Walking through mutations in an antibody Fv against FliW

The target is the flagellar assembly factor FliW from Bacillaceae, and the binder is an antibody Fv made of a heavy and a light variable domain. Residues are numbered sequentially along each chain as shown.

Target sequence: MKIATKYHGMQELAESEVLLFEEGLPGFGGEKKWVILPLTEENTFYVLQSAETANLAFILTSPFLTHPDYEFKLEEESVQAIGATQENITVFSIVSVKEPFKESTLNLQAPIVIDLKSRRGKQVILNDTNYEIRTPLFAKVESRGNDAC

Starting design: VH: DVQLQESGPSLVKPSQTLSLTCSVTGDPEDVLQLSWIRKFPGNRLEYMGYVDIFYVASYNPSLKSRISITRDTSKNQYYLDLNSVTTEDTATYYCANRTGDYWGQGTLVTVSA VL: DIVLTQSPATLSVTPGNSVSLSCRASQSVRKNLHWYQQKSHESPRLLIKFASTLESGIPSRFSGSGSGTDFTLSINSVETEDFGMYFCQQHSIFRTTFGGGTKLEIK

Predicted structure:
């Protein structure tokens, strides 16, 4: 199938690459078909691209790269919504890109959860955790100030 | 049908990096996440971590500063690197898909001076 | 981390008799608890997934039960090929942990 994308132009993709978000994303409930495309050569950043709306895309990264202790429990409703057995789940965080890039943040409160076997996904809101929507992407980077090394 | 095969050195000196390869033959769609597990003398199993088809990796916190699990899609291979090994890292190392229905035969790695 | 405690550590049984193996989780894992068999010089073999679902190709004399924190693997009429180690495993999105194992041996 051919889709128009925000960062990759026209892409010709197999139907097996399409992910179904049965409930869409928060604020985009009508957008049910999505694909994941690599953004960088190091496989560090990806794009969650709407299969139907070219300008609708989100930048993804692994939360484990900067927050190796990241974890949460997936509620039974979410497990059933993505057809998950918790056997083949991957997790991404949406990145808010800043200038300069090292000030970028990731949303640890609302991860993107995908069952790789069923090819279904959901953005899950973590209400019972201390994770935040704007977590520094570079967790070991100190606050910007006049303090030199 | 999928087969997994571990390969690498059977003897590693303390302070070196242990590097193992898991070769996958058969349908790659049957291995969506690849895990490394080790069995210590005395039959204790430890889950080390996994990497998935999007290169997302998650590690046992007890190993997080020393471990790297990666993949090469073109070779259908997965890799374990464990840095700064000690004699406590002597174990049989397995690769397995995350769901546990495919396992390699295991490879014994001895860490000794 | 979730700690899985298996008991007994060793279980001696005469072939033909039935046994039950226990696995207790330090916190609820709901039904995300799996059972493996490992014989000498072999790789682990998945028996039961999600507490009670028998894996394809596993004899029906194996069964699993439980949810939350307390789980049981049952073997009806133990056969000689059943002797070996048995491990429970919890499998979450982020972490997998194993129990310490139960050795099933001939009485």

Structures and the direction of every binding change described here were computed, and none has been confirmed by measurement.

The first mutant carried arginine in place of Tyr55 in the second CDR loop of the heavy chain (CDR-H2), and its predicted binding was reduced. In the starting design, the heavy chain's Tyr55 rested its ring against the target's Asn43, a polar loop residue. The modelled arginine left Asn43 and formed a salt bridge with the target's Glu17 instead, while the salt bridge between light-chain Arg95 and the target's Glu71 disappeared. One charge pair was in effect traded for another, and the aromatic contact was lost as well, which may be why the exchange did not pay. The starting design remained the incumbent.

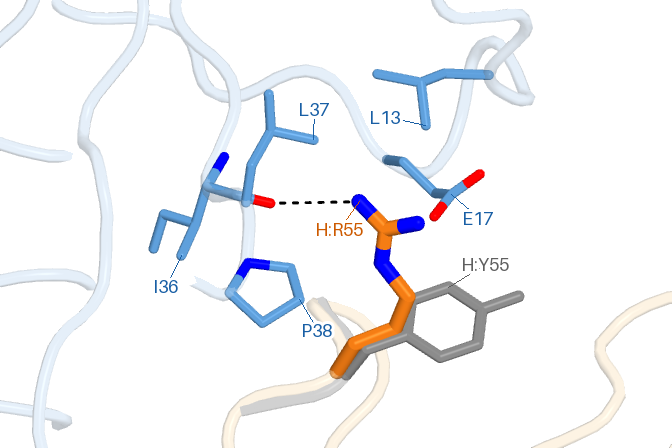
Arginine in place of heavy-chain Tyr55, with the old binder laid onto the new pose; the old side chain is gray, the new one orange, and the target's residues, among them Glu17 and Leu13, are blue. Here and below, any dashes link polar atoms that lie close in one sampled model; the text follows the consensus of the predictions, so the two can differ.

The same position was then given histidine in place of heavy-chain Tyr55. Predicted binding was essentially unchanged, so the mutation was not carried forward. Histidine is smaller and more polar than tyrosine, but its ring is also aromatic, and in the model it still lay against the target's Asn43. Keeping a flat ring at this spot is probably enough to preserve what the tyrosine was doing.

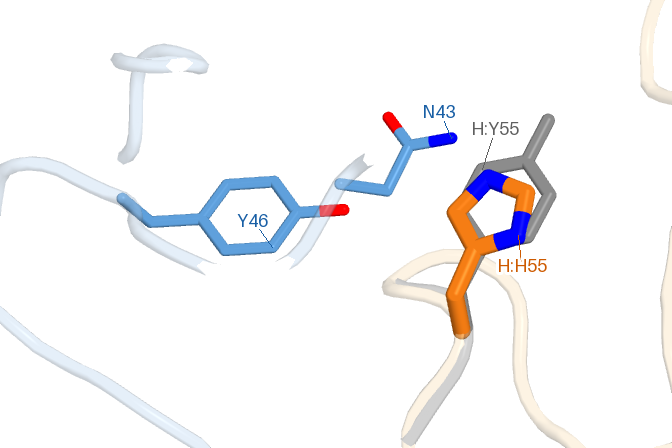
Histidine in place of heavy-chain Tyr55, with the target's Asn43 and Tyr46.

Next came asparagine in place of Asp52, also in CDR-H2 of the heavy chain. This mutation is predicted to diminish binding, and the incumbent stood. The two side chains are nearly the same size, but aspartate is negatively charged and asparagine is neutral. The direct contacts survived: a hydrogen bond to the target's Thr90 and packing against its Leu116. Nearby, heavy-chain Gln33 moved its hydrogen bond from the backbone of the target's Ile89 to that of Glu87 and lost its packing on Asn88, while heavy-chain Arg98 gained a contact with Glu87. Loss of the negative charge may be what hurts, though the contacts do not settle the matter.

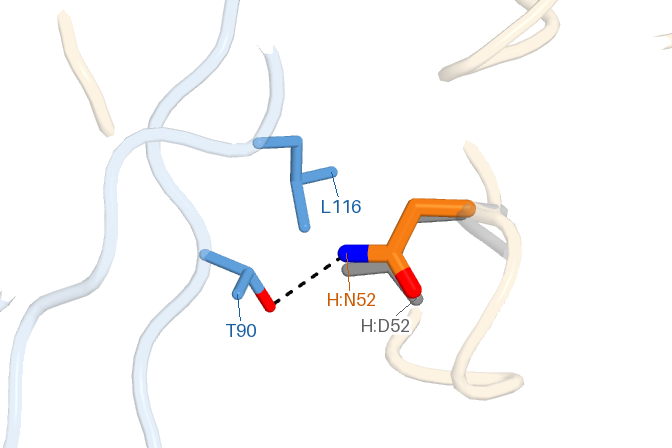
Asparagine in place of heavy-chain Asp52, with the target's Thr90 and Leu116.

The next mutant had proline in place of heavy-chain Tyr50, at the start of the CDR-H2 region. Computed binding went down by a large margin, and the mutation was dropped. Tyr50 made only light contact with the target's Phe64 and Ile89, so little direct packing was at stake. The prediction gave no trustworthy placement for the proline mutant, which means its new contacts cannot be read. Proline removes the aromatic ring and also stiffens the backbone, and either change could disturb the loop.

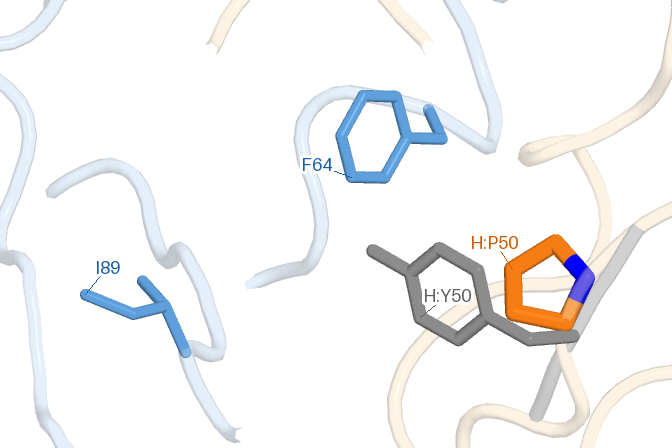
Proline in place of heavy-chain Tyr50, laid onto the earlier design's pose, with the target's Phe64 and Ile89.

Glutamate in place of heavy-chain Phe54 followed, again in CDR-H2, and it is predicted to destabilize the complex severely. The incumbent was kept. Phe54 packed against the target's Ile36, Tyr46, Phe92 and Leu116, a largely greasy surface, and its own backbone formed a hydrogen bond with Tyr46. No reliable pose emerged for the glutamate mutant. A negatively charged side chain is costly to bury among nonpolar neighbors, and that is the likely source of the penalty.

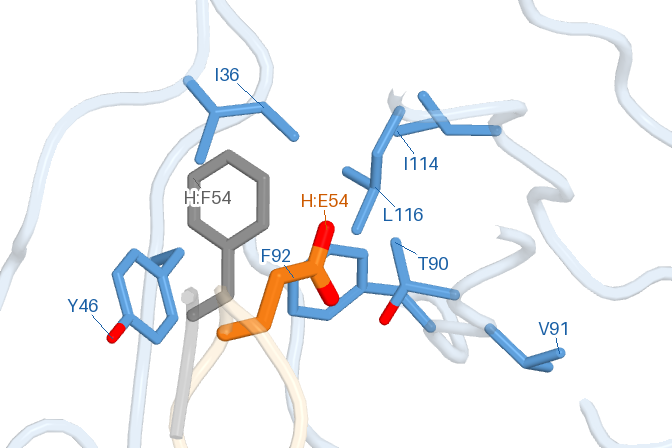
Glutamate in place of heavy-chain Phe54, laid onto the earlier design's pose, with target residues including Ile36, Tyr46, Phe92 and Leu116.

With isoleucine in place of heavy-chain Tyr50, predicted affinity was lower, and the design carried forward did not change. The isoleucine held no lasting contact with the target, whereas the tyrosine had at least brushed Phe64 and Ile89. Elsewhere, light-chain Phe94 picked up packing on the target's Val91, but heavy-chain Phe54 lost its packing on Tyr46. Isoleucine is nonpolar yet lacks an aromatic ring, as proline does, so the ring of Tyr50 may matter more than its faint contacts suggest.

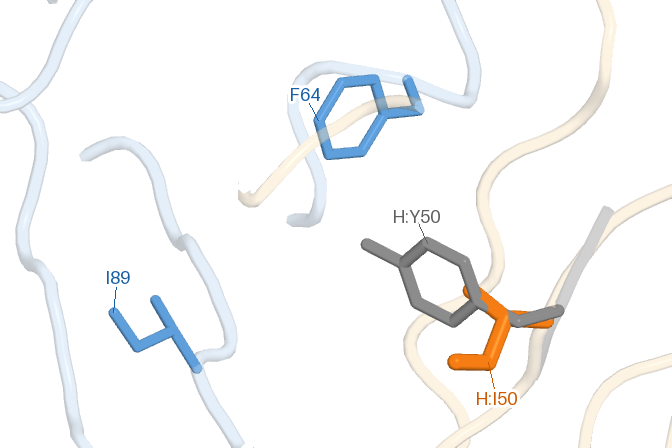
Isoleucine in place of heavy-chain Tyr50, with the target's Phe64 and Ile89.

Valine in place of heavy-chain Phe54 came next. Predicted binding was again greatly reduced, and the mutation was rejected. Unlike glutamate, valine is nonpolar and should be at ease beside Ile36, Phe92 and Leu116 of the target. It is, however, much smaller than phenylalanine and has no ring. The model offered no dependable pose from which to read its contacts, but the result suggests that being greasy is not sufficient here and that the side chain must also fill space.

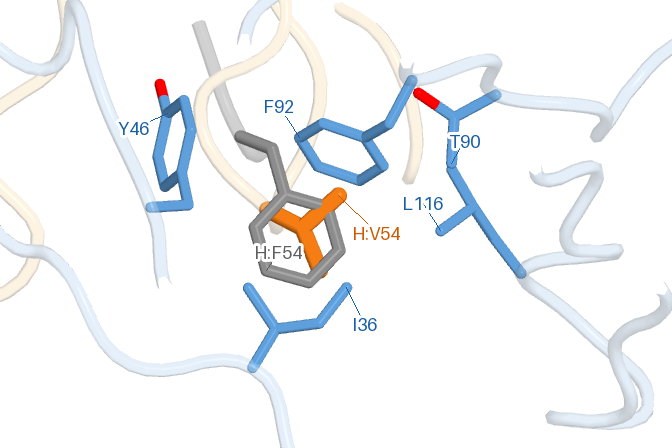
Valine in place of heavy-chain Phe54, with the target's Ile36, Tyr46, Thr90, Phe92 and Leu116.

On the light chain, leucine replaced Asn32 in the first CDR loop (CDR-L1). The complex is predicted to be about as stable as before, so the asparagine stayed. Asn32 had only grazed the target's Gln86, and the leucine packed against it more fully. Gln86 is polar, however, and a nonpolar side chain probably gains little from covering it. An added contact need not mean added affinity.

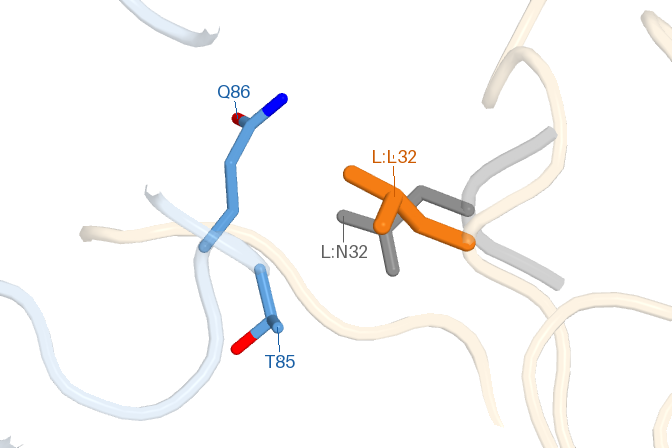
Leucine in place of light-chain Asn32, with the target's Thr85 and Gln86.

Arginine then took the place of Ser58, toward the end of heavy-chain CDR-H2. This mutation is predicted to boost binding, and the mutant became the new incumbent. The small serine had done no more than pack against the target's Phe64. The arginine kept that contact, and its side chain added a hydrogen bond to the backbone of the target's Pro68. A long, positively charged side chain can reach further than serine, and the target's acidic Asp69 and Glu71 lie close by in sequence, so both reach and charge plausibly help.

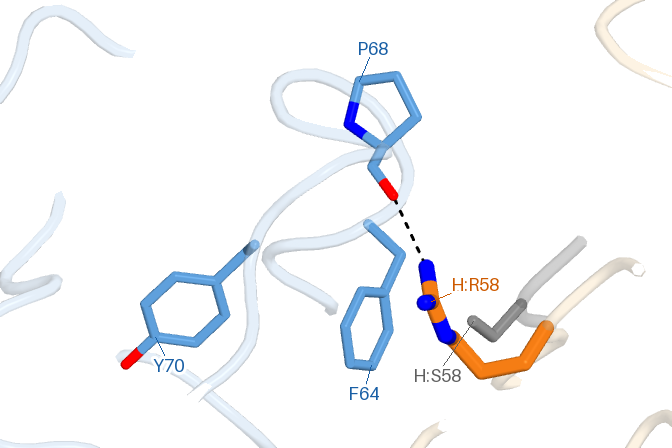
Arginine in place of heavy-chain Ser58, with the target's Phe64, Pro68 and Tyr70.

From here on, every mutant also carried Arg58. The first of these had methionine in place of heavy-chain Phe54, and its computed binding went down. The incumbent was retained. Methionine kept the backbone hydrogen bond to the target's Tyr46 and the packing on Phe92 and Leu116, but it no longer packed against Ile36 or Tyr46. Heavy-chain Arg58 gained a hydrogen bond to the backbone of Tyr70, and light-chain Phe94 gained packing on the same residue, yet neither made up the difference. Methionine is long and nonpolar but not aromatic, and it probably covers this patch less completely than a ring.

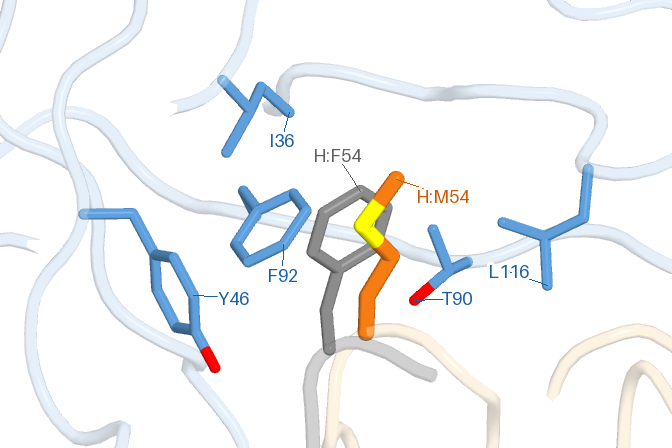
Methionine in place of heavy-chain Phe54, with the target's Ile36, Tyr46, Thr90, Phe92 and Leu116.

In the third CDR loop of the light chain (CDR-L3), valine was put in place of Ile93. Predicted affinity was neither clearly higher nor clearly lower, and isoleucine was kept. Both side chains packed against the target's Leu74 and Ile89, and valine also touched Gln86. The two residues are close relatives, nonpolar and branched, differing by a single carbon, so a similar result is unsurprising.

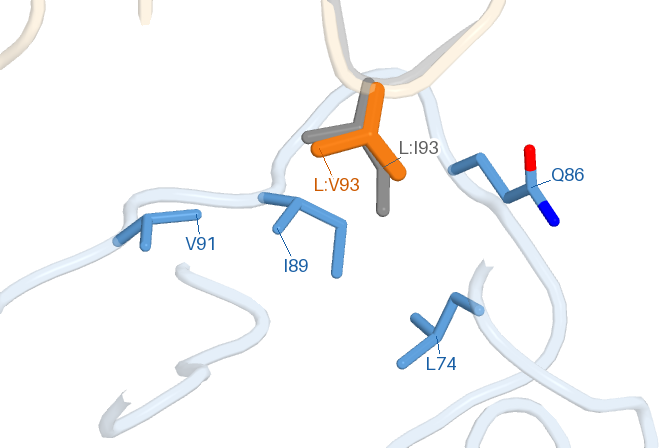
Valine in place of light-chain Ile93, with the target's Leu74, Gln86, Ile89 and Val91.

Leucine in place of heavy-chain Val56, in CDR-H2, left the predicted binding level with the incumbent, which therefore stayed in place. Valine had packed against the target's Ser62, Phe64 and Phe92; leucine held on to Ser62 and Phe92 but let go of Phe64. Around it, heavy-chain Phe54 gained packing on Thr90, light-chain Arg30 gained a hydrogen bond to the backbone of Leu74, and heavy-chain Asp52 lost its packing on Leu116. These small gains and losses may simply cancel.

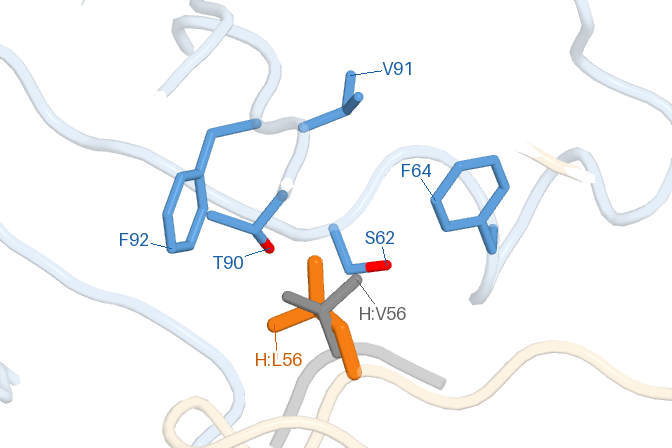
Leucine in place of heavy-chain Val56, with target residues including Ser62, Phe64, Thr90 and Phe92.

The next mutant had serine in place of light-chain Lys49, a framework residue outside the CDR loops. It is predicted to diminish binding, and the lysine was kept. In the incumbent, Lys49 formed a salt bridge with the target's Glu87. Serine is short and uncharged, and it made no stable contact with the target at all. Losing that pairing of opposite charges is the most likely explanation.

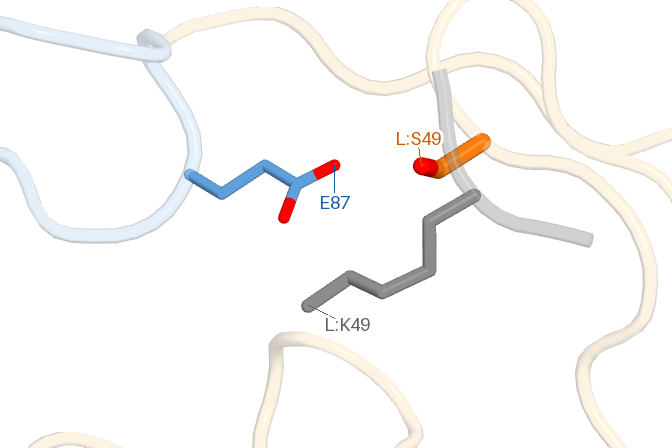
Serine in place of light-chain Lys49, with the target's Glu87.

Heavy-chain position 54 was then changed once more, this time to tyrosine in place of Phe54. The mutation is predicted to stabilize the complex, and the mutant, which also carried Arg58, became the incumbent. Tyrosine made the same listed contacts as phenylalanine: packing on the target's Ile36, Tyr46, Phe92 and Leu116, and the backbone hydrogen bond to Tyr46. The contacts therefore do not explain the gain. Tyrosine keeps the ring and adds a polar hydroxyl, which may sit favorably at the edge of the patch, but that is only a guess.

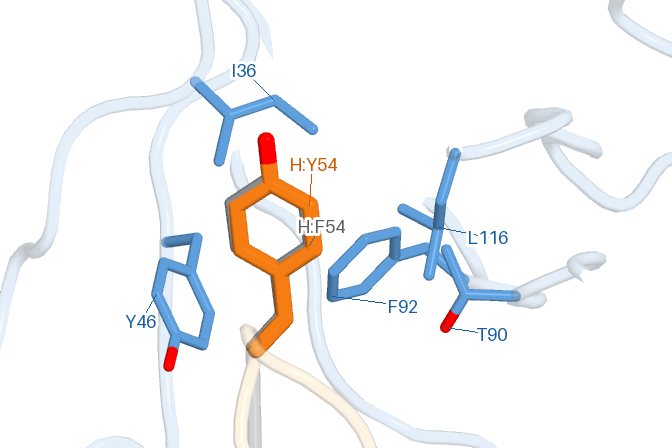
Tyrosine in place of heavy-chain Phe54, with the target's Ile36, Tyr46, Thr90, Phe92 and Leu116.

Tryptophan in place of heavy-chain Tyr55 gave no meaningful change in predicted binding, and the incumbent kept its tyrosine. The larger ring system still packed against the target's Asn43, with no new partner. Extra aromatic surface probably buys little against a single polar residue.

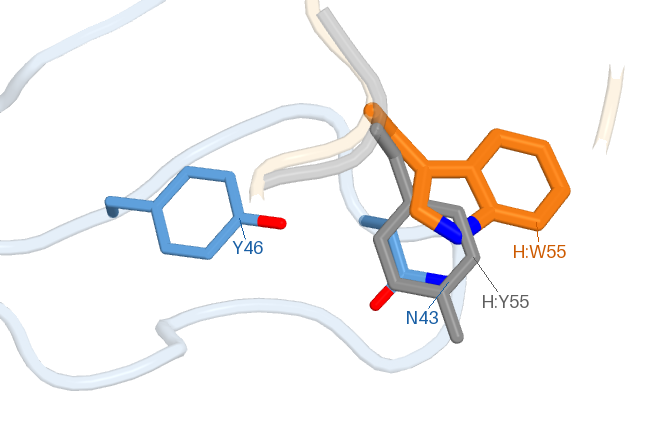
Tryptophan in place of heavy-chain Tyr55, with the target's Asn43 and Tyr46.

The best design overall is therefore the starting antibody with two heavy-chain mutations, arginine in place of Ser58 and tyrosine in place of Phe54. Its predicted binding is far better than that of the starting design. In its final model, Arg58 also forms a salt bridge with the target's Glu71, alongside its contacts with Phe64 and the backbone of Pro68.

Final design: VH: DVQLQESGPSLVKPSQTLSLTCSVTGDPEDVLQLSWIRKFPGNRLEYMGYVDIYYVARYNPSLKSRISITRDTSKNQYYLDLNSVTTEDTATYYCANRTGDYWGQGTLVTVSA VL: DIVLTQSPATLSVTPGNSVSLSCRASQSVRKNLHWYQQKSHESPRLLIKFASTLESGIPSRFSGSGSGTDFTLSINSVETEDFGMYFCQQHSIFRTTFGGGTKLEIK

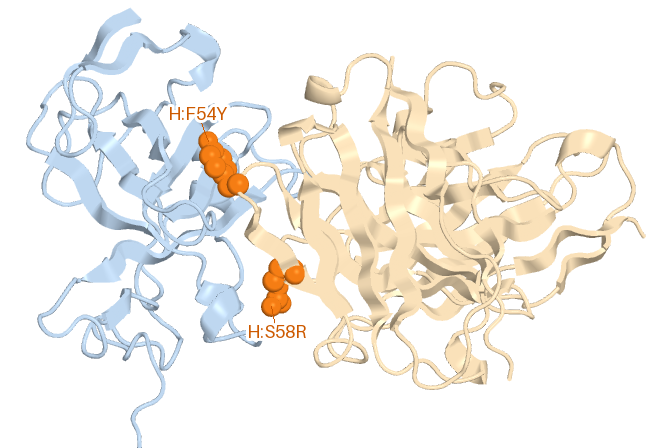
The whole final complex, with the target in pale blue, the binder in pale orange, and the side chains that differ from the start shown as orange spheres.

Taken together, the predictions favor a binder that meets this target with a few well-matched side chains, most of the tested ones in heavy-chain CDR-H2. Position 54 faces the patch formed by the target's Ile36, Tyr46, Phe92 and Leu116, and it needs a large aromatic residue: tyrosine did better than phenylalanine, methionine did worse, and valine and glutamate did far worse. Position 58, near Phe64 and the acidic stretch around Asp69 and Glu71, favors a long, positively charged arginine over serine. Position 50 is best left as tyrosine despite its faint contacts, and proline there should be avoided. Position 52 favors aspartate over asparagine, for reasons the models leave unclear.

Other positions are more tolerant. Heavy-chain position 55 accepts tyrosine, histidine or tryptophan against Asn43, but not arginine. Valine and leucine are interchangeable at heavy-chain position 56, as are isoleucine and valine at light-chain position 93, while filling light-chain position 32 with leucine brings no clear benefit. On the light chain, Lys49 should keep its positive charge opposite the target's Glu87. Light-chain Arg95 pairs with Glu71 in a similar way, but it was never mutated, so its importance is untested. The broader lesson is to match greasy with greasy and positive with negative, and not to count on a new contact to improve binding when it costs one that already works.